The surface covered by the binder consisted of a stretch of β-strand and the largely nonpolar faces of the helices beside it. It belonged to a gammaproteobacterial protein implicated in DNA repair function with RecA and MutS, and the sequence used may represent a single domain.

Target sequence: MLQVRAETLAVHSAVSEACVQEMSSGILALAGADIAIAVSGYAGPEGGEDGTPAGTVWFAWNFRGQTETKRMCFAGDCETVVAKAVRYALAALSEKLAHWQ

Starting minibinder, 71 residues: MRYIDLIELMEEVSSFEEFEKKVLEAARKWAGEDHLFVVIVVNRKPRDEGEYIRLLAFLAKAAEEERRRRR

Folding the sequences together gives this model.
Amino acid sequence: MLQVRAETLAVHSAVSEACVQEMSSGILALAGADIAIAVSGYAGPEGGEDGTPAGTVWFAWNFRGQTETKRMCFAGDCETVVAKAVRYALAALSEKLAHWQ
Amino acid sequence: MRYIDLIELMEEVSSFEEFEKKVLEAARKWAGEDHLFVVIVVNRKPRDEGEYIRLLAFLAKAAEEERRRRR
């Protein structure tokens, strides 16, 4: 996990709002970037041990430290969930960039 | 480190379809069997305003494809 503290993983799963927030912040700083998108989810066939369903995906869009998060649950097999998650993240990025200024 | 620099990728590909395919290939490579784990960045400050405009136009195709898929 990029820049995710062990405490976050001990309290929260890797598929969580806290985890994607920390991933996005960590990579933004490490890469010296303006924007970071973190995506963490259960692609399947199994979900989380806490009962979180397969297909659950958390997103964070971090614009210079200002972070928006979103949780989605996508239907389909592993490959379908991955494809849907990536397309969703990119489509949302397009909209957010249009309003960023 | 496991991330995608969107501007660098945009400049390497010849179409949005190729761009999307490469992002998906990276996502599958990093996710493993149980988890999807992807970090996507716009790496570094743009060299000029044109880089952001080109990126926005490129990503508008993703938004268009997502809306059409929902129809």

All structures and outcomes were computed, not measured, with each predicted complex scored at its interface.

The binder's strand, residues 35 to 42, paired with the target's strand through backbone hydrogen bonds. Its second helix lay against target V82, A83, V86, R87 and L90, and its third continued along the same target helix to L97. A script chose the edits, and each design was made from the running best, initially the starting sequence.

The first design combined E20R, V42L and R44I. Binder E20 had formed a salt bridge with target R87, V42 had paired with the backbone of target D34 and I35, and R44 had grazed that D34. The modelled interface deteriorated, and the binder could not be placed reliably. Setting one arginine opposite another was a plausible cause, although the edits were not tested separately.

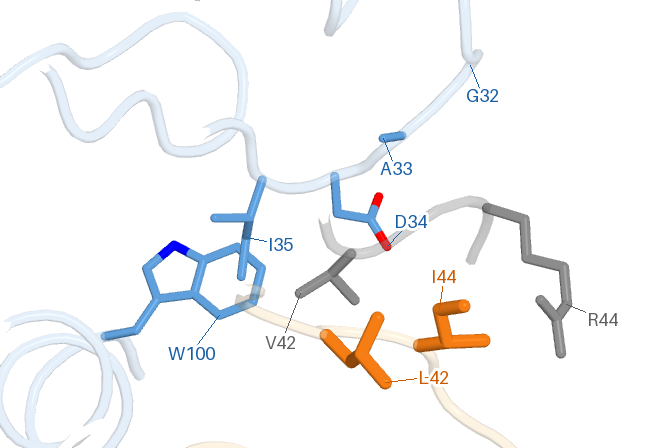
Binder R44I and V42L near target D34, I35 and W100, with old side chains in gray, new ones in orange and target residues in blue. In every panel, a dashed line is a polar contact in that particular model; the text follows the consensus of the predictions, so the two can differ.

V41A shortened a strand residue that had rested on target I27, A33 and A36, while A60I enlarged a third-helix residue at the edge of target S94. The pair was predicted to be harmless, but did not displace the running best. A41 touched target I37 and bonded to its backbone, which may have offset the lost packing.

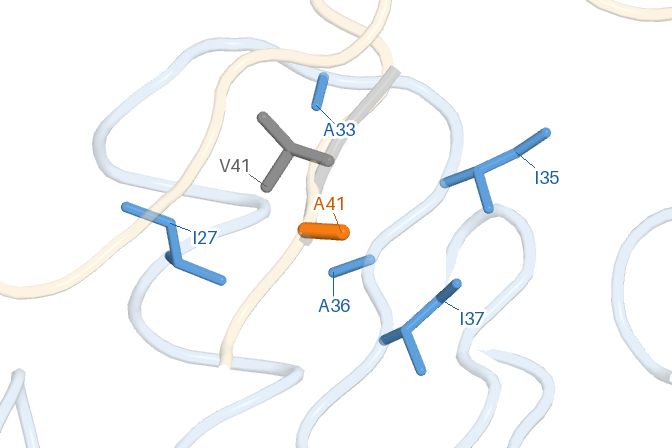
Binder V41A beside target I27, A33, A36 and I37.

In N43M and L59H, the loop asparagine had only skirted target residues 31 to 33, whereas the third-helix leucine had lain against target L90, L93 and S94. This design was level with the running best by the score and was not kept. The binder shifted, with M43 bonding to the target's strand as L36 lost its bond to target G41. H59 retained the leucine's partners and hydrogen-bonded to the L90 backbone, suggesting that histidine could fill much the same space.

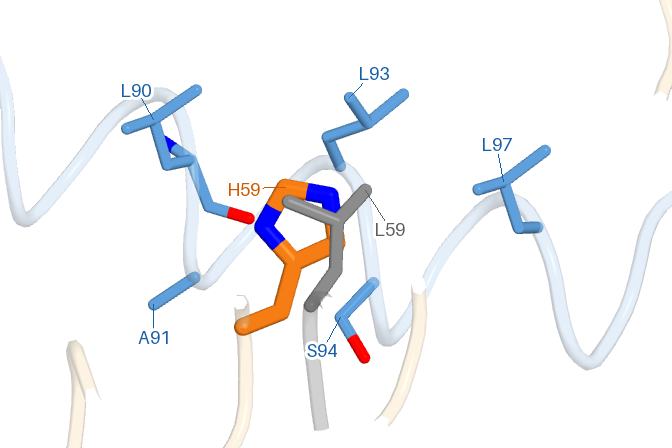
Binder L59H with target L90, L93 and S94.

F19N, L59S and A62V altered three helical residues that had all touched target L90. Together they were predicted to be very harmful, and no dependable binding arrangement emerged. Replacing two large nonpolar side chains with small polar ones probably stripped the cover from that leucine.

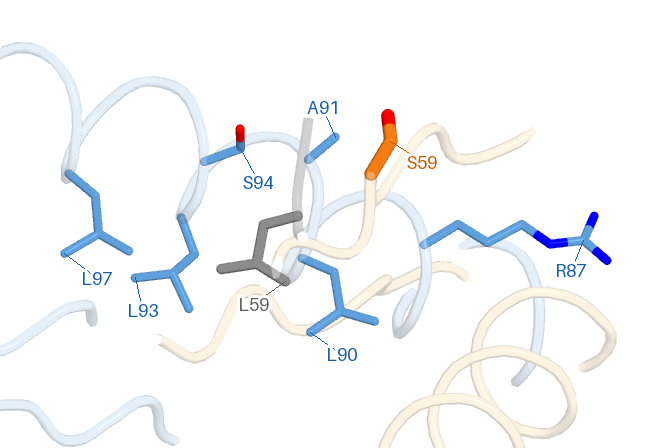
Binder L59S facing target L90, L93, S94 and L97.

Next came M1E, at a terminal residue that had contacted target L30, and L59Y, at the leucine over target L90, L93 and S94. The design was inferior by the score. E1 found no lasting partner, Y59 kept only S94, and binder A62 and A63 lost their packing on the target helix. Tyrosine may have been too bulky for the helices to sit closely, though the lost methionine could also have mattered.

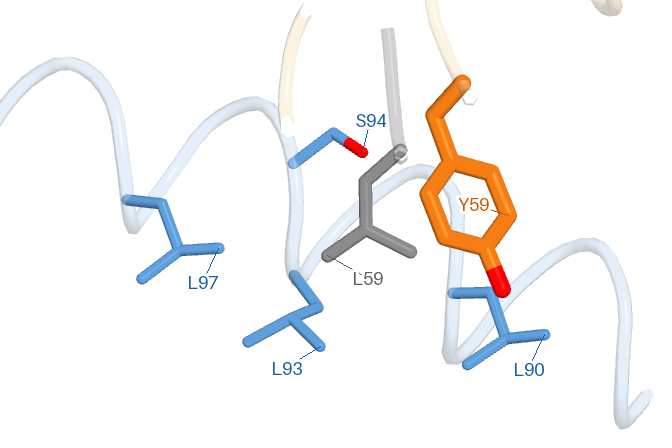
Binder L59Y against target L90, L93, S94 and L97.

F16P changed a second-helix residue with no persistent target contact, and K45R a loop residue that had just reached target D34. The modelled interface improved, and both edits entered the running best. P16 stayed out of contact, while R45 made a backbone hydrogen bond to target D34 and lay against target W100, despite the like charge of target R64 nearby. Binder Y52 also gained target L97. Arginine's flat guanidinium group suits a tryptophan ring, which may explain the gain, but an indirect effect of the proline remained possible.

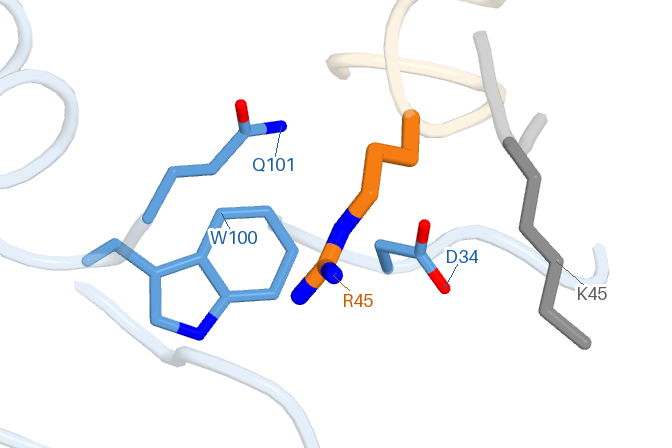
Binder K45R near target D34, W100 and Q101.

The following design carried A31D, I40V and A63S. Binder I40 had paired with target I37 and reached across to L90, while the two helical alanines had brushed target V82 and A91, respectively. It was markedly inferior by the score. V40 preserved the strand pairing but lost L90, D31 sat loosely by target A43 and V82, and S63 met A91. A gap in the packing and a charge beside nonpolar surface could both have contributed.

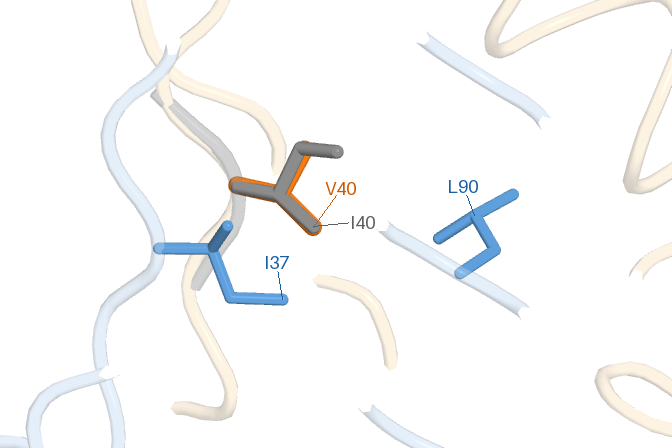
Binder I40V with target I37 and L90.

L6W, R45K and A63D were then tried together. In the first helix, L6 had lightly touched target L90 and L93; R45 had engaged target D34 and W100, and A63 had bordered target A91. The modelled interface deteriorated sharply, leaving the binder's position uncertain. Since the starting design had docked with lysine at 45, the bulky tryptophan or the charged aspartate seemed the likelier cause.

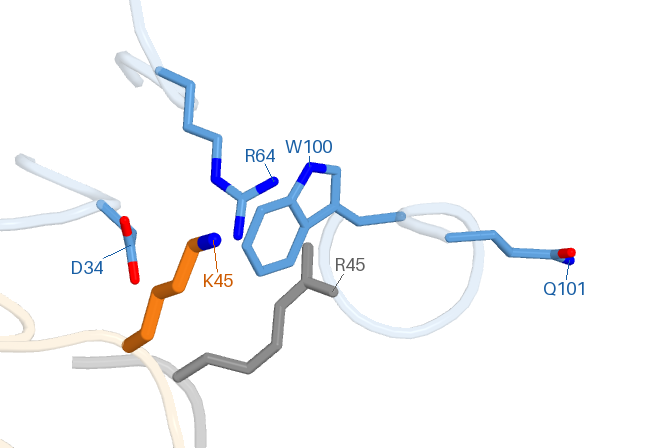
Binder R45K among target D34, R64 and W100.

Another design joined M1Q, L6F and Y52D. Binder M1 had rested on target I27 and L30, L6 had grazed target L90 and L93, and third-helix Y52 had both touched target L97 and bonded to its backbone. The combination was predicted to be severely harmful. No trustworthy complex was obtained, so loss of nonpolar contact and crowding at position 6 were only conjectures.

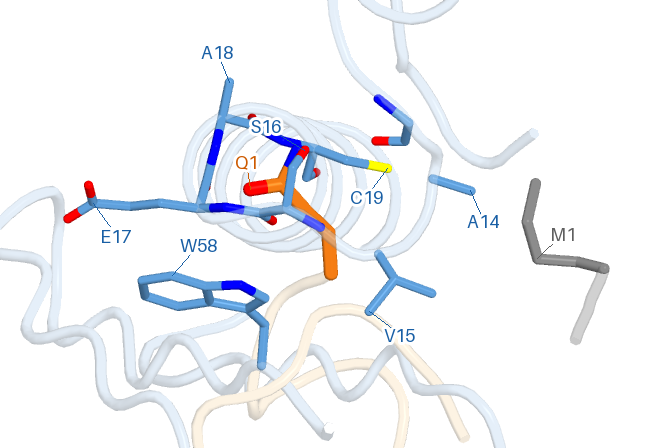
Binder M1Q, drawn with target S13 to C19 and W58.

L36M and F37L changed strand residues that had contacted target V82 and target A14, M23 and S40, respectively, while L56P changed a helical contact with target L97. By the score, the result was inferior. M36 gained neighbours in target V57 and A85, but L37 kept only M23, P56 scarcely reached L97, and binder Y52 lost its packing there. Proline lacks the amide hydrogen needed within a helix and may have distorted this one.

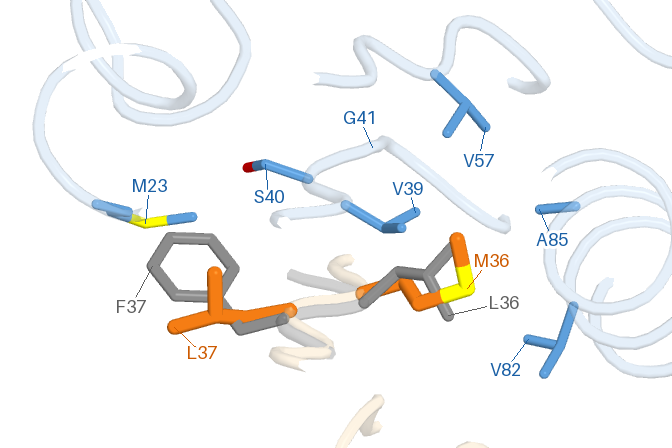
Binder L36M and F37L with target M23, S40, V57, V82 and A85.

Y3F, E20Q and L59N affected, in turn, a contact with target I27, the salt bridge to target R87 and the packing around target L90 and L93. The modelled interface deteriorated greatly, and the new contacts could not be assigned. As with serine, a small polar residue at 59 probably suited the target's leucines poorly, and loss of the bridge may have added to the cost.

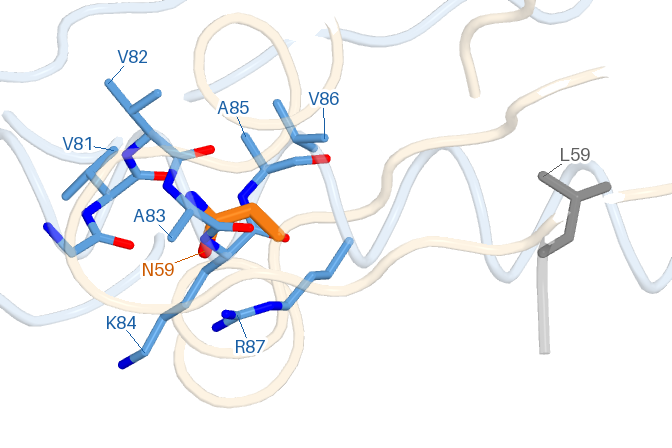
Binder L59N, drawn with target T80 to R87.

Farther along the third helix, A62I and E66V replaced an alanine touching target R87, L90 and A91 and a glutamate touching target Y88 and A91. These edits were predicted to be harmless, and the running best stood. I62 contacted only L90, while V66 met R87 and A91, suggesting that this end of the helix could trade contacts with little net effect.

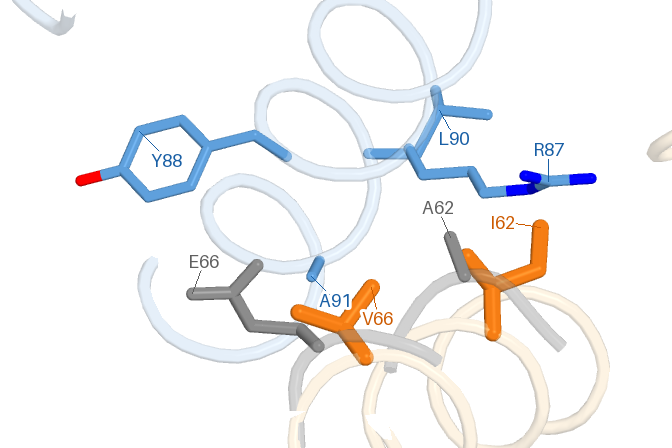
Binder A62I and E66V along target R87, Y88, L90 and A91.

R28Y, V41E and Y52S were spread across the binder. Second-helix R28 had been marginal to target V82, V41 had lain on target I27, and Y52 had held target L97. The set was predicted to be harmful. Y28 reached target E79 and V82, and E41 paired with target I37, but S52 had no stable partner. The missing aromatic contact, or a carboxylate in nonpolar surroundings, may have outweighed the gains.

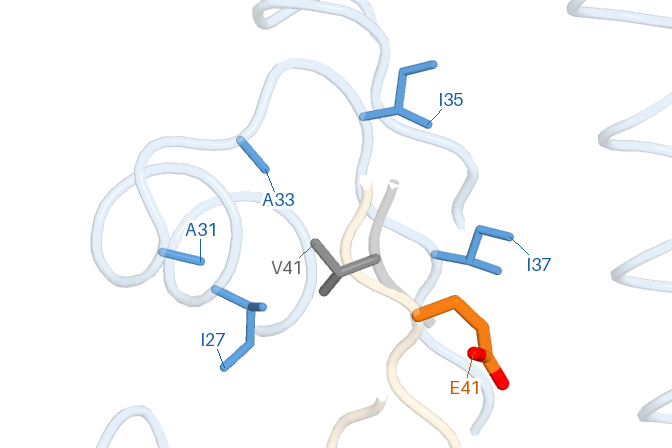
Binder V41E beside target I27, A31, A33 and I37.

R44K and A63P involved residues with only glancing contacts, to target D34 and A91 respectively. The design proved far inferior by the score and yielded no reliable placement. Such slight contacts did not explain the result; disruption of the third helix by proline was a reasonable inference.

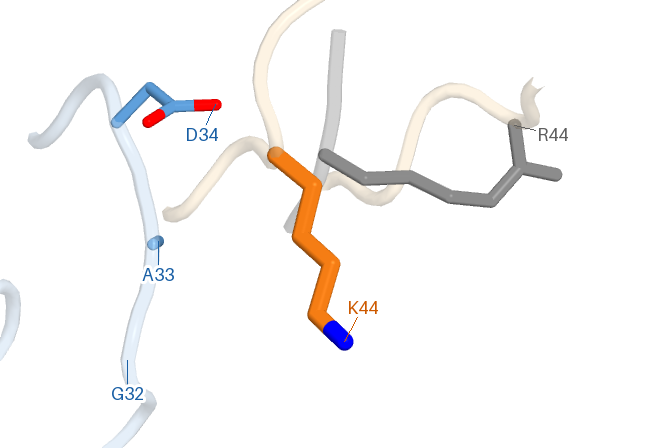
Binder R44K near target G32, A33 and D34.

F37H and V38L, both in the strand, came with A60S. F37 had touched target A14, M23 and S40, V38 had bonded to the backbone of target V39, and A60 had lacked a consistent partner. The edits were predicted to be helpful and were carried forward. L38 added side-chain packing on target V39 while keeping the backbone bond, H37 retained only M23, and S60 remained free. The longer leucine plausibly filled space beside the paired strands, although its contribution was not isolated.

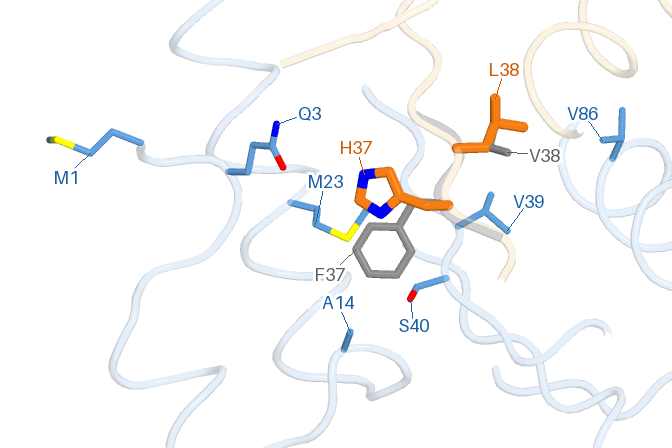
Binder V38L and F37H with target A14, M23, V39 and S40.

A27V, V42I and L59E followed. Second-helix A27 had skimmed target V82 and V86, V42 had paired with target D34 and I35, and L59 had covered target L90, L93 and S94. The modelled interface deteriorated severely, with no credible docked arrangement. Burying a charge against the target's leucines was the most evident liability, though the other edits might have shared responsibility.

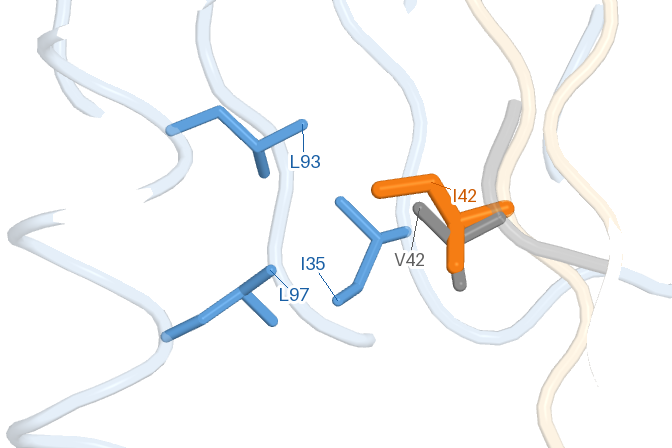
Binder V42I beside target I35, L93 and L97.

R45H and L59S together altered the loop contact with target D34 and W100 and the helical contact around target L90. They were predicted to be strongly harmful, and the binding geometry was unresolved. Serine at 59 had now accompanied a large decline in two combinations, consistent with a need for nonpolar bulk there.

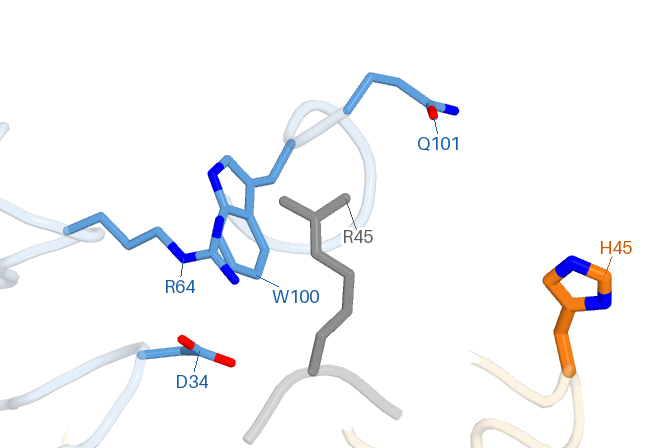
Binder R45H near target D34, R64 and W100.

H35G, V42Y and R44M lay around the two ends of the strand. Binder H35 had leaned on target Y42, V42 had paired with target D34 and I35, and R44 had hardly touched that aspartate. The design was superior by the score and became the running best. M44 made a backbone hydrogen bond to target D34 and packed against both it and W100, the new tyrosine preserved the valine's contacts, and G35 made little contact. Flexible, uncharged methionine may have seated the loop better against the tryptophan, but no single edit could be credited.

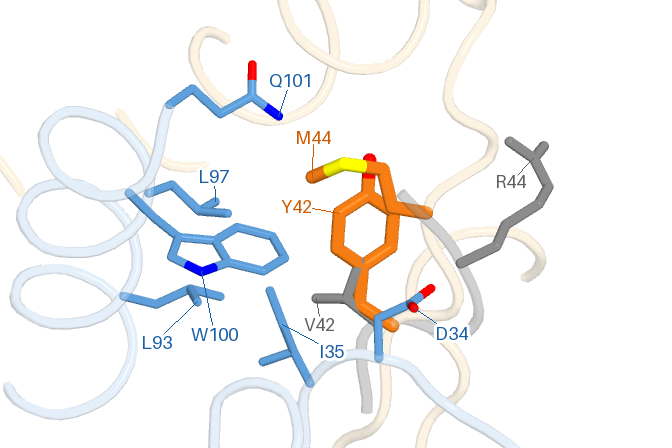
Binder V42Y and R44M with target D34, I35, L97 and W100.

That design was the best overall and far superior to the start by the score. It carried F16P, H35G, F37H, V38L, V42Y, R44M, K45R and A60S.

Final sequence: MRYIDLIELMEEVSSPEEFEKKVLEAARKWAGEDGLHLVIVYNMRPRDEGEYIRLLAFLSKAAEEERRRRR

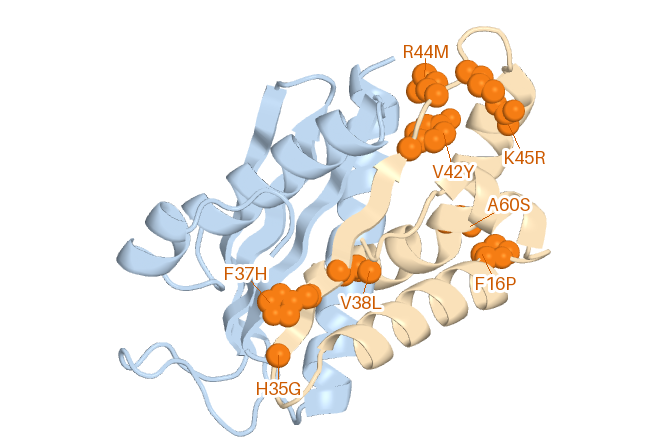
The whole final complex, with the target in pale blue, the binder in pale orange and side chains that differ from the start as orange spheres.

Taken together, the predictions favored a binder that paired its backbone with the target's strand and flanked that pairing with nonpolar side chains. Binder L36, L38 and I40 supplied aliphatic bulk against target V82, V39 and I37, while binder Y3, V39 and V41 covered target I27. Histidine was accommodated at binder position 37 and tyrosine at 42. In the following loop, the favored designs carried long side chains, methionine at 44 and arginine at 45, each of which reached target W100 when introduced.

Along the target's helix from V82 to L97, the predictions favored keeping the hydrophobic and aromatic binder residues F19, Y52, L56 and especially L59, where only histidine appeared without a decline. Binder positions 60, 62 and 66 were more permissive. Disfavored designs carried small polar, acidic or oversized residues at 59, prolines within the third helix, aromatics at 6, acidic residues facing nonpolar target surface, or replacements for M1, E20 or A63. Because every edit came with others, these preferences remained inferences about predicted binding.